# Designing a minibinder against a bacterial toxin

A phenylalanine on one of the target's helices marks this site, beside a strand surface dotted with arginines. The target is the toxin component of a bacterial toxin-antitoxin system, and the binder has 90 residues. All structures and binding changes here are computed predictions, not measurements.

Target: MRLKILADESVDFRIVTNLMNEGFEVISVLKEYQGIQDREVLELAHRFEALLLTEDKDFGEWVFAHKFRQTSVIFLRYYASEIEHIRRSVIKVLREHNVSLYGKFVVVTVKKIRIREIL

Starting binder: QVDVSEYLKFNVDQLAVILMFLLEKNPDLAEAIMEVIVEKVGKEPYSREDLRDIIEEAFYPSGRDPKLRAEMERLFDEAVKANDEYKARQ

In silico complex, binder last:
Amino acid sequence: MRLKILADESVDFRIVTNLMNEGFEVISVLKEYQGIQDREVLELAHRFEALLLTEDKDFGEWVFAHKFRQTSVIFLRYYASEIEHIRRSVIKVLREHNVSLYGKFVVVTVKKIRIREIL
Amino acid sequence: QVDVSEYLKFNVDQLAVILMFLLEKNPDLAEAIMEVIVEKVGKEPYSREDLRDIIEEAFYPSGRDPKLRAEMERLFDEAVKANDEYKARQ
């Protein structure tokens, strides 16, 4: 069983490329579905049974506060100067937790990775 | 006059994530959520370390904004006070 990752347009493409080079299955909204709305991205994540990878605060609002609870999310929070560290943190969480990340809301910073049940 | 009734079901860790998304987009609701956090922390035990970790995450990466840093420290101080008072009553 392998993770499927849907990276929305907000994710720095250096991170997307790094994940692909590490052998992860990544679907890039920027490359394949450019210009779709946030709700449509959530629908794609559900359809593909994918973890949504995002830096966009609006997705957190949709998933957590508006009860789109079916979407597994990895939310990245970092300063631009931290790009090299954050991409290693993302790989670490994906390797350590794998399919157990489905149904979770994950916040990744360079300081900590916190994993929560969506509900 | 901010209605927080939909948020009362969440635990403190979940409320901190909600706060993170609201700080810039809806400051009035964010302030109300901080009040809910302090209230809930006053009703069950937390370690000081847990409160620090939860609250710092809510304000990450805003370390360059002194106003948001001050808000974070105020929330932390209030949460610790509320939790200490709860523990003193047990």

Initially, the binder's first helix lies against target F64, F75 and F105, while its third helix brings acidic residues to target K111, K112, R114 and R116. Mutations always refer to the binder, and each variant is compared with the template, the best design so far.

## The arginine-rich strands and their surroundings

F10H/D13L/Q14N/Y60F is predicted to bind far less strongly than the template. No reliable pose emerges. The mutations remove D13's salt bridges to target R114 and R116 and Y60's hydrogen bond to target E82, but neither loss can be singled out.

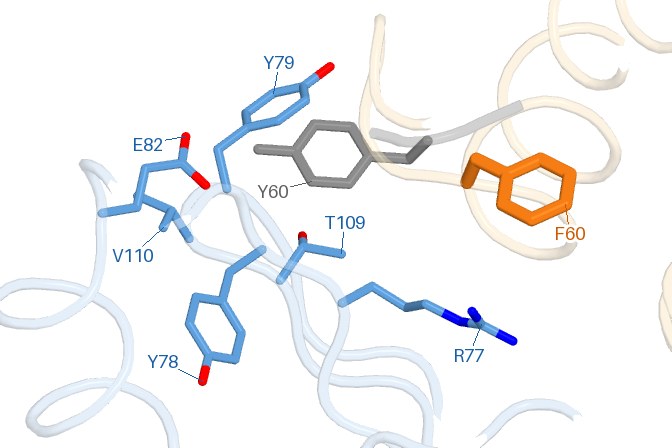
Y60F near target R77, Y79 and E82, with the old side chain gray, the new one orange and target residues blue. Each close-up shows one of several predicted models, with close polar atoms joined by dashes; the discussion ignores those that don't recur across predictions.

Carrying Y7H/K9R/D53N/E56G, the binder is greatly impaired in modelled binding. Its placement becomes uncertain. D53 and E56 pair with target K112 and K111 in the template, so neutralizing them may contribute, while R9 preserves a positive charge at a position near target R69.

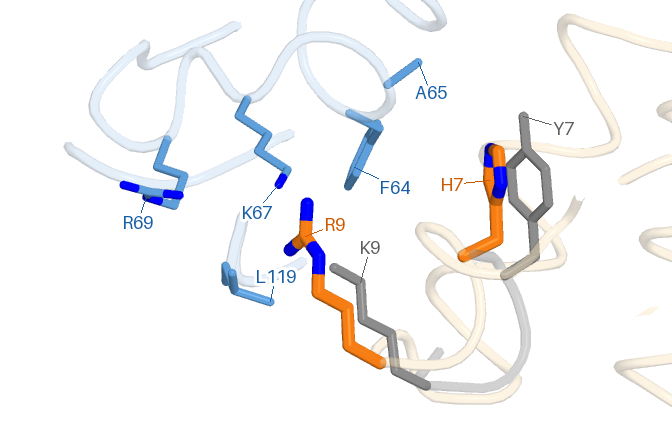
K9R and Y7H with target F64, K67 and R69.

The binder with Q14D/S62D should bind more avidly, according to the model. Q14 only grazes the target, whereas D14 forms a salt bridge with target R116. Position 62, previously without a steady partner, now pairs with target K57 and R77. Both acids plausibly help by complementing this basic surface, and both enter the template.

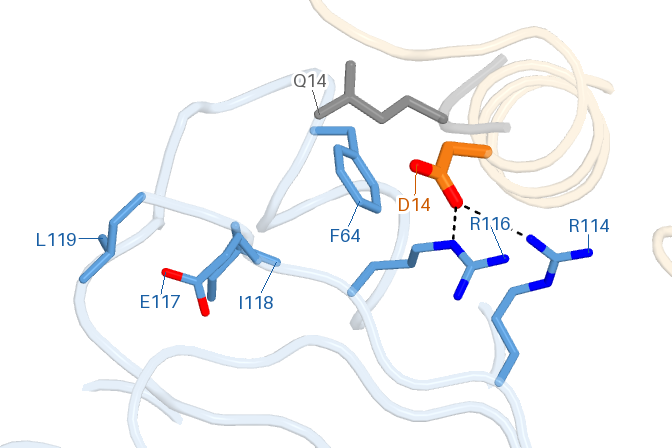
Q14D with target R114, R116 and E117.

With E6D/D13S/Y60N/P61Q in place, predicted engagement is about the same. D6 keeps the salt bridge to target K67 but loses that to R69, and S13 hydrogen-bonds to target R114. N60 trades broad aromatic packing for a hydrogen bond to target Y79, while Q61 retains only target R77. New polar contacts may offset the losses; the template stays.

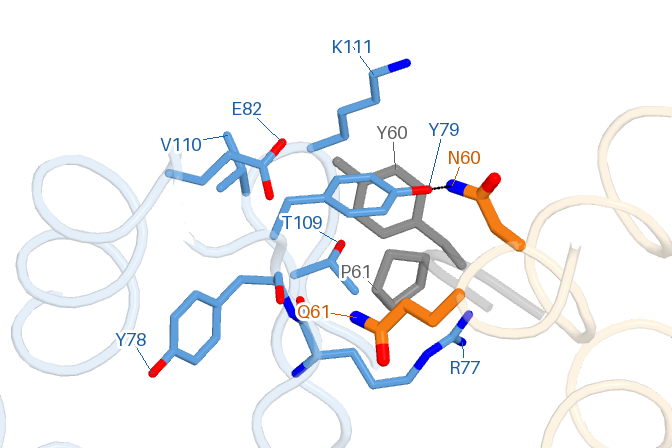
Y60N and P61Q with target R77, Y78 and Y79.

E57Q alone is a predicted setback. Glutamine still reaches target R114, but a hydrogen bond and packing replace the salt bridge. Since the side chains are similar in size, the charge probably matters.

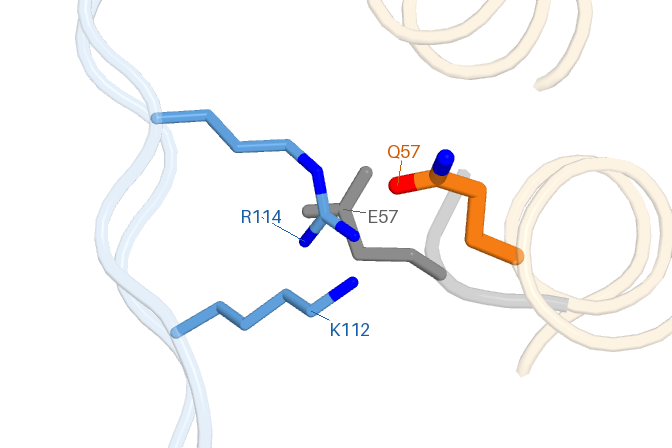
E57Q with target K112 and R114.

## The target helix and neighbouring surfaces

Y7W/K25R is computed to bind about as strongly as the template and is not kept. W7 rests against target F64 instead of hydrogen-bonding to its backbone. R25 preserves the salt bridge to target D58 and adds packing, suggesting that either positive side chain suits this acidic spot.

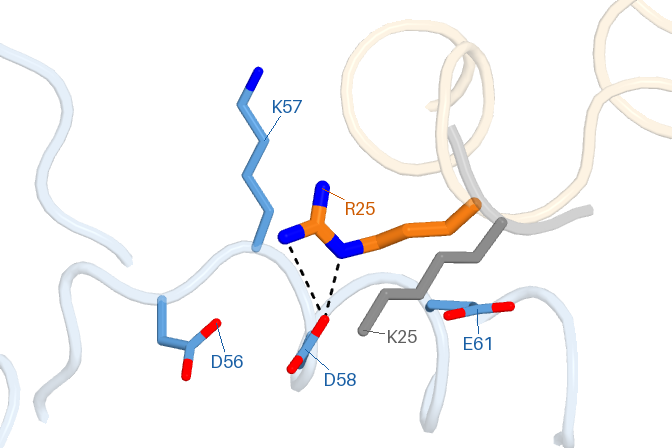
K25R with target K57, D58 and E61.

Carrying E6Q, the binder is impaired in predicted binding. E6 forms salt bridges with target K67 and R69. The amide still touches the lysine and hydrogen-bonds to the arginine, but this apparently cannot replace charge pairing.

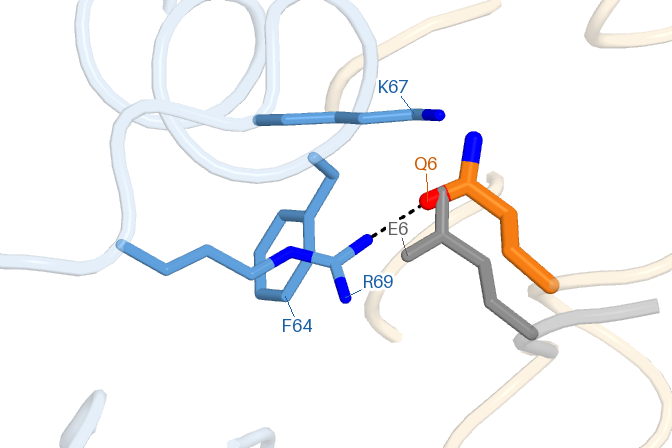
E6Q with target F64, K67 and R69.

V17I/L19V/F21I/E57D is expected to bind far less avidly. The model finds no dependable arrangement. In the template, F21 sits against target K57, G60, F75, F105 and V107, V17 and E57 meet target R114, and L19 has no steady partner. Altered packing or the shorter acid could be responsible.

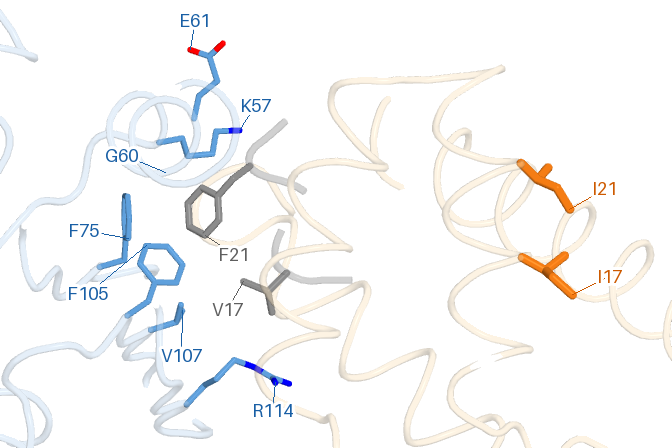
F21I and V17I laid onto the template's pose, with target F75, F105 and R114.

With E6I in place, modelled engagement is far worse. No convincing pose remains. Isoleucine can offer target K67 and R69 neither charge nor side-chain hydrogen bonds, which may explain why it fares worse than glutamine.

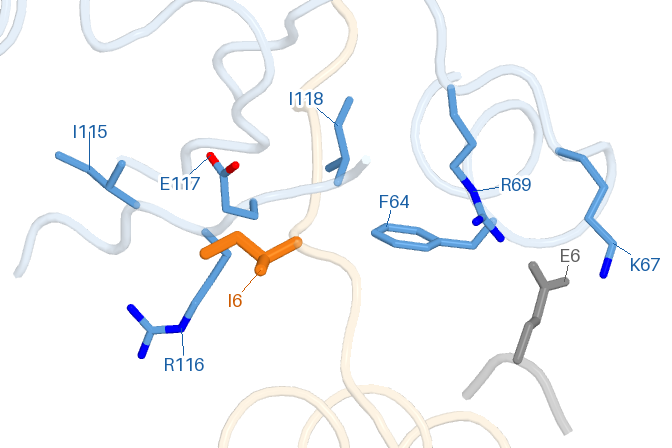
E6I laid onto the template's pose, with target K67 and R69.

D13E is a predicted improvement and joins the template. Aspartate by now only brushes target R114 and R116, and glutamate only brushes R114. The charge is preserved on a longer side chain, but the contacts do not explain the gain.

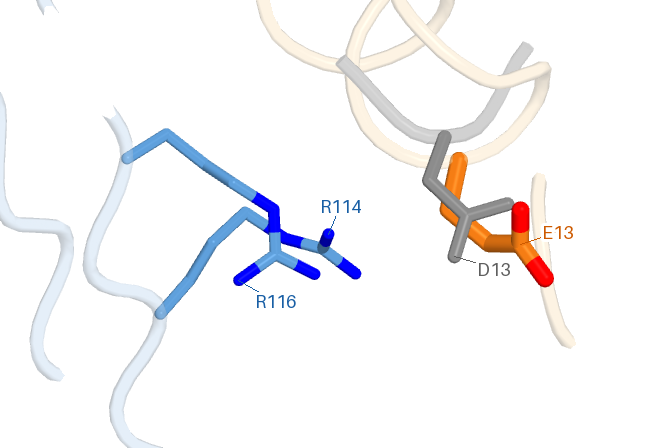
D13E with target R114 and R116.

E13D/D14Q/V17I/F21Y is predicted to bind far less strongly. The pose shifts, with Y21 meeting target D58 and E61 instead of the hydrophobic patch around F75. Q14 loses the salt bridges to target R114 and R116, although D13 takes them up, and I17 reaches target F64 and F105. The tyrosine hydroxyl may suit that patch poorly, but its effect is not isolated.

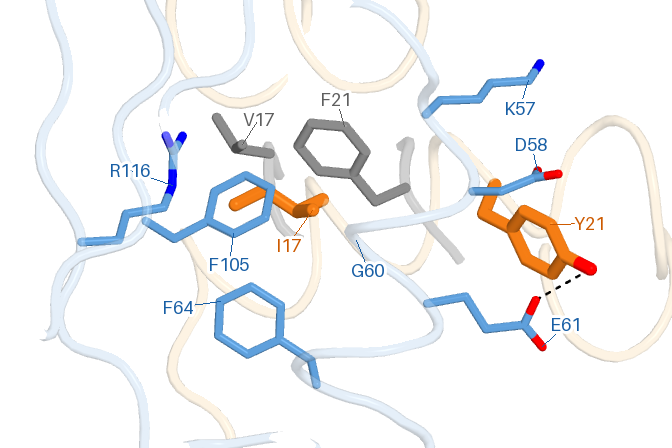
F21Y and V17I with target D58, E61, F64 and F105.

## The binder's loops and central helix

Carrying F10Y/N26L/F59T/Y60F, the binder is greatly impaired in computed binding. F60 loses the hydrogen bond to target E82 and the surrounding packing; it and T59 make backbone hydrogen bonds to target R77. L26 exchanges a hydrogen bond to target E61 for contact with A65, and Y10 moves from target L119 to the E117 backbone. The lost polar anchors may contribute.

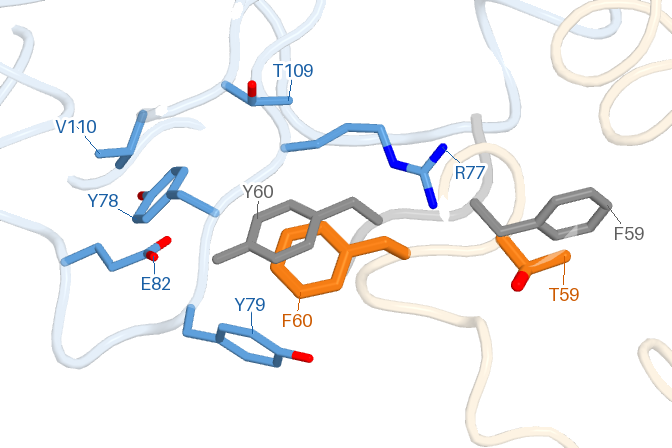
Y60F and F59T with target R77, Y79 and E82.

The P61G binder is expected to bind less avidly. Proline lies against target R77, Y78 and Y79 and makes a backbone hydrogen bond to Y79, which glycine scarcely contacts. In this template, the ring probably supplies useful packing and loop rigidity.

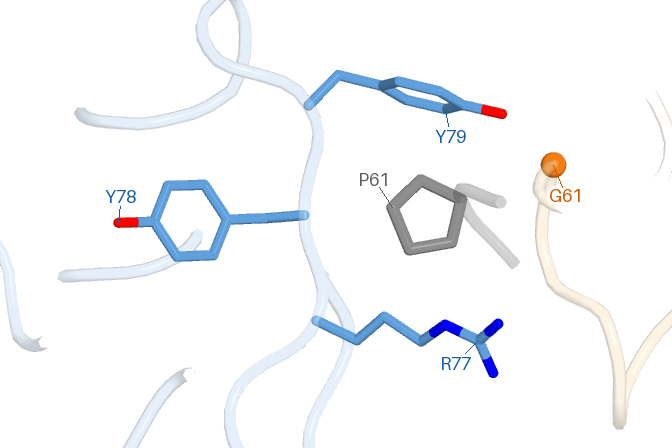
P61G with target R77, Y78 and Y79.

With E6N/F10Y/N26L/L29S in place, predicted engagement is far worse. N6 loses the salt bridge to target R69, L26 the hydrogen bond to target E61, and S29 the contact with target A65. Y10 adds a hydrogen bond to the target's L119 backbone. Neutralizing position 6 is a likely contributor, given the single mutations there.

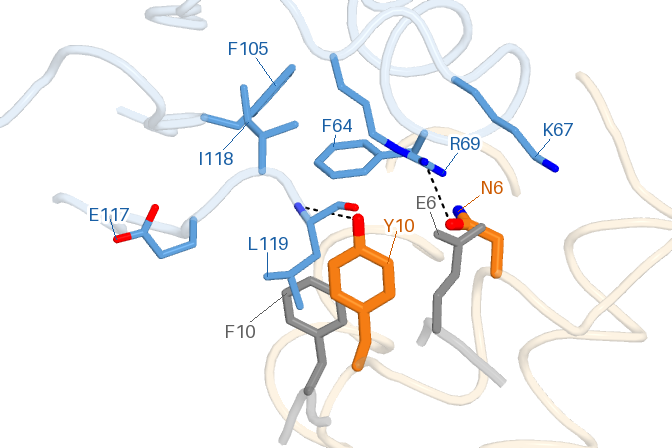
F10Y and E6N with target K67, R69 and L119.

F10E/R64M amounts to a large predicted setback. The binder cannot be placed reliably. A carboxylate replaces the ring that rests on target L119, and methionine cannot reproduce arginine's hydrogen bond to target Y79; either could matter.

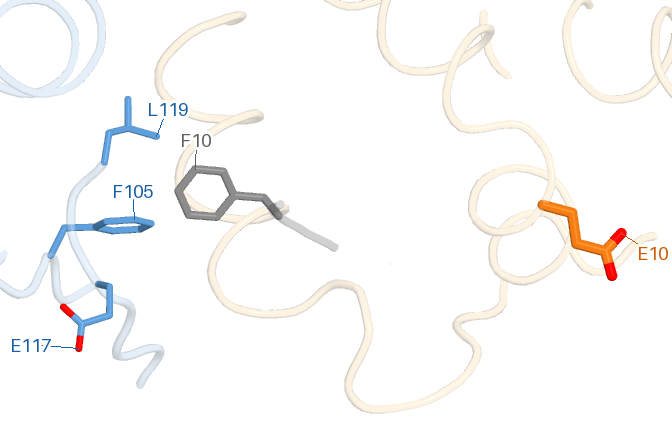
F10E laid onto the template's pose, with target F105, E117 and L119.

L22K/R64Y is modelled to bind far less strongly. K22 turns packing against target E61 into a salt bridge, while Y64 touches target Y79 without the former hydrogen bond. The pose shifts, separating binder E6 from target R69 and binder D14 from target R114. A new charge pair may thus come at the expense of existing ones.

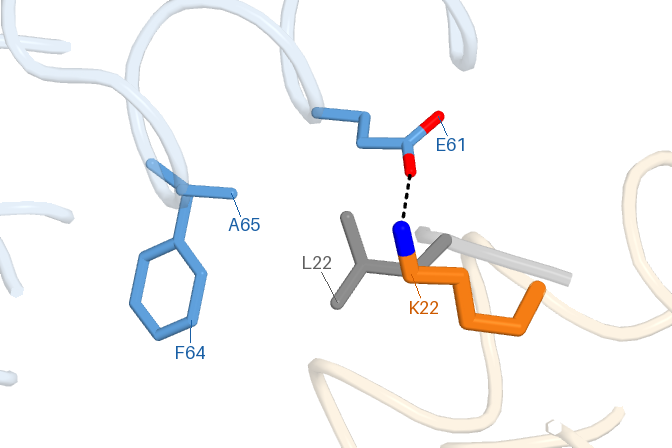
L22K with target E61, F64 and A65.

Carrying Y7F/F21I/P61G/R64D, the binder is improved in predicted binding and becomes the template. F7 lies against target F64 instead of bonding to its backbone, and the smaller I21 fits against target G60, F75 and F105. G61 keeps the backbone hydrogen bond to target Y79, while D64 lets go of that residue. P61G is unfavorable alone and F21I appears in an earlier losing set, so context seems important, and no single mutation earns the credit.

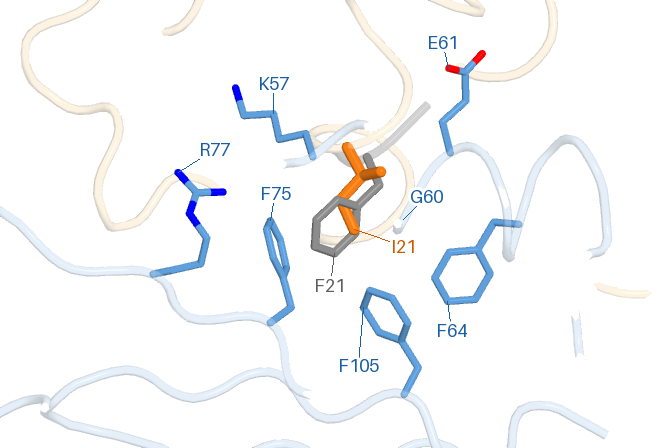
F21I with target G60, F75 and F105.

F7Y/K25L/F59A/G61D is expected to bind less avidly. L25 gives up the salt bridge to target D58, and D61 touches target Y79 without glycine's backbone hydrogen bond. These losses may outweigh the hydrogen bonds gained from Y7 to the target's F64 backbone and from the A59 backbone to target R77.

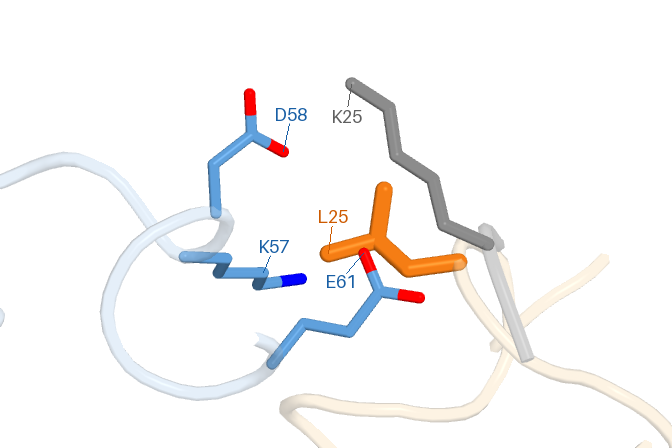
K25L with target K57, D58 and E61.

## The interface as a whole

The best design carries Y7F/D13E/Q14D/F21I/P61G/S62D/R64D. It is predicted to bind far better than the start, with a confidently modelled interface.

Final binder: QVDVSEFLKFNVEDLAVILMILLEKNPDLAEAIMEVIVEKVGKEPYSREDLRDIIEEAFYGDGDDPKLRAEMERLFDEAVKANDEYKARQ

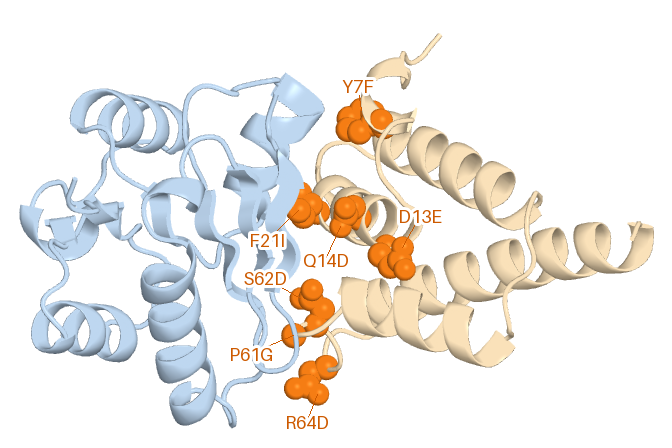
The final complex, with the target pale blue, the binder pale orange and side chains that differ from the start as orange spheres.

The predictions favor acids facing the target's basic residues: binder E6 at target R69, D14 at target R116, and D62 at target K57 and R77. They also prefer glutamate to aspartate at binder position 13 and to glutamine at 57. Opposite target D58, a positive residue at binder position 25 appears suitable.

For packing, they favor nonpolar binder side chains: F7 and I18 on target F64, I21 on target F75 and F105, and F10, L22 and L29 alongside. Binder Y60 spreads across the target loops and hydrogen-bonds to target E82, while the neighbouring binder backbone holds target Y79.

The clearest things to avoid are neutralizing binder E6 or E57 and introducing P61G alone. Y60F, F21Y, L22K and more polar residues at position 10 also deserve caution, although their poor predictions come only from combined mutations.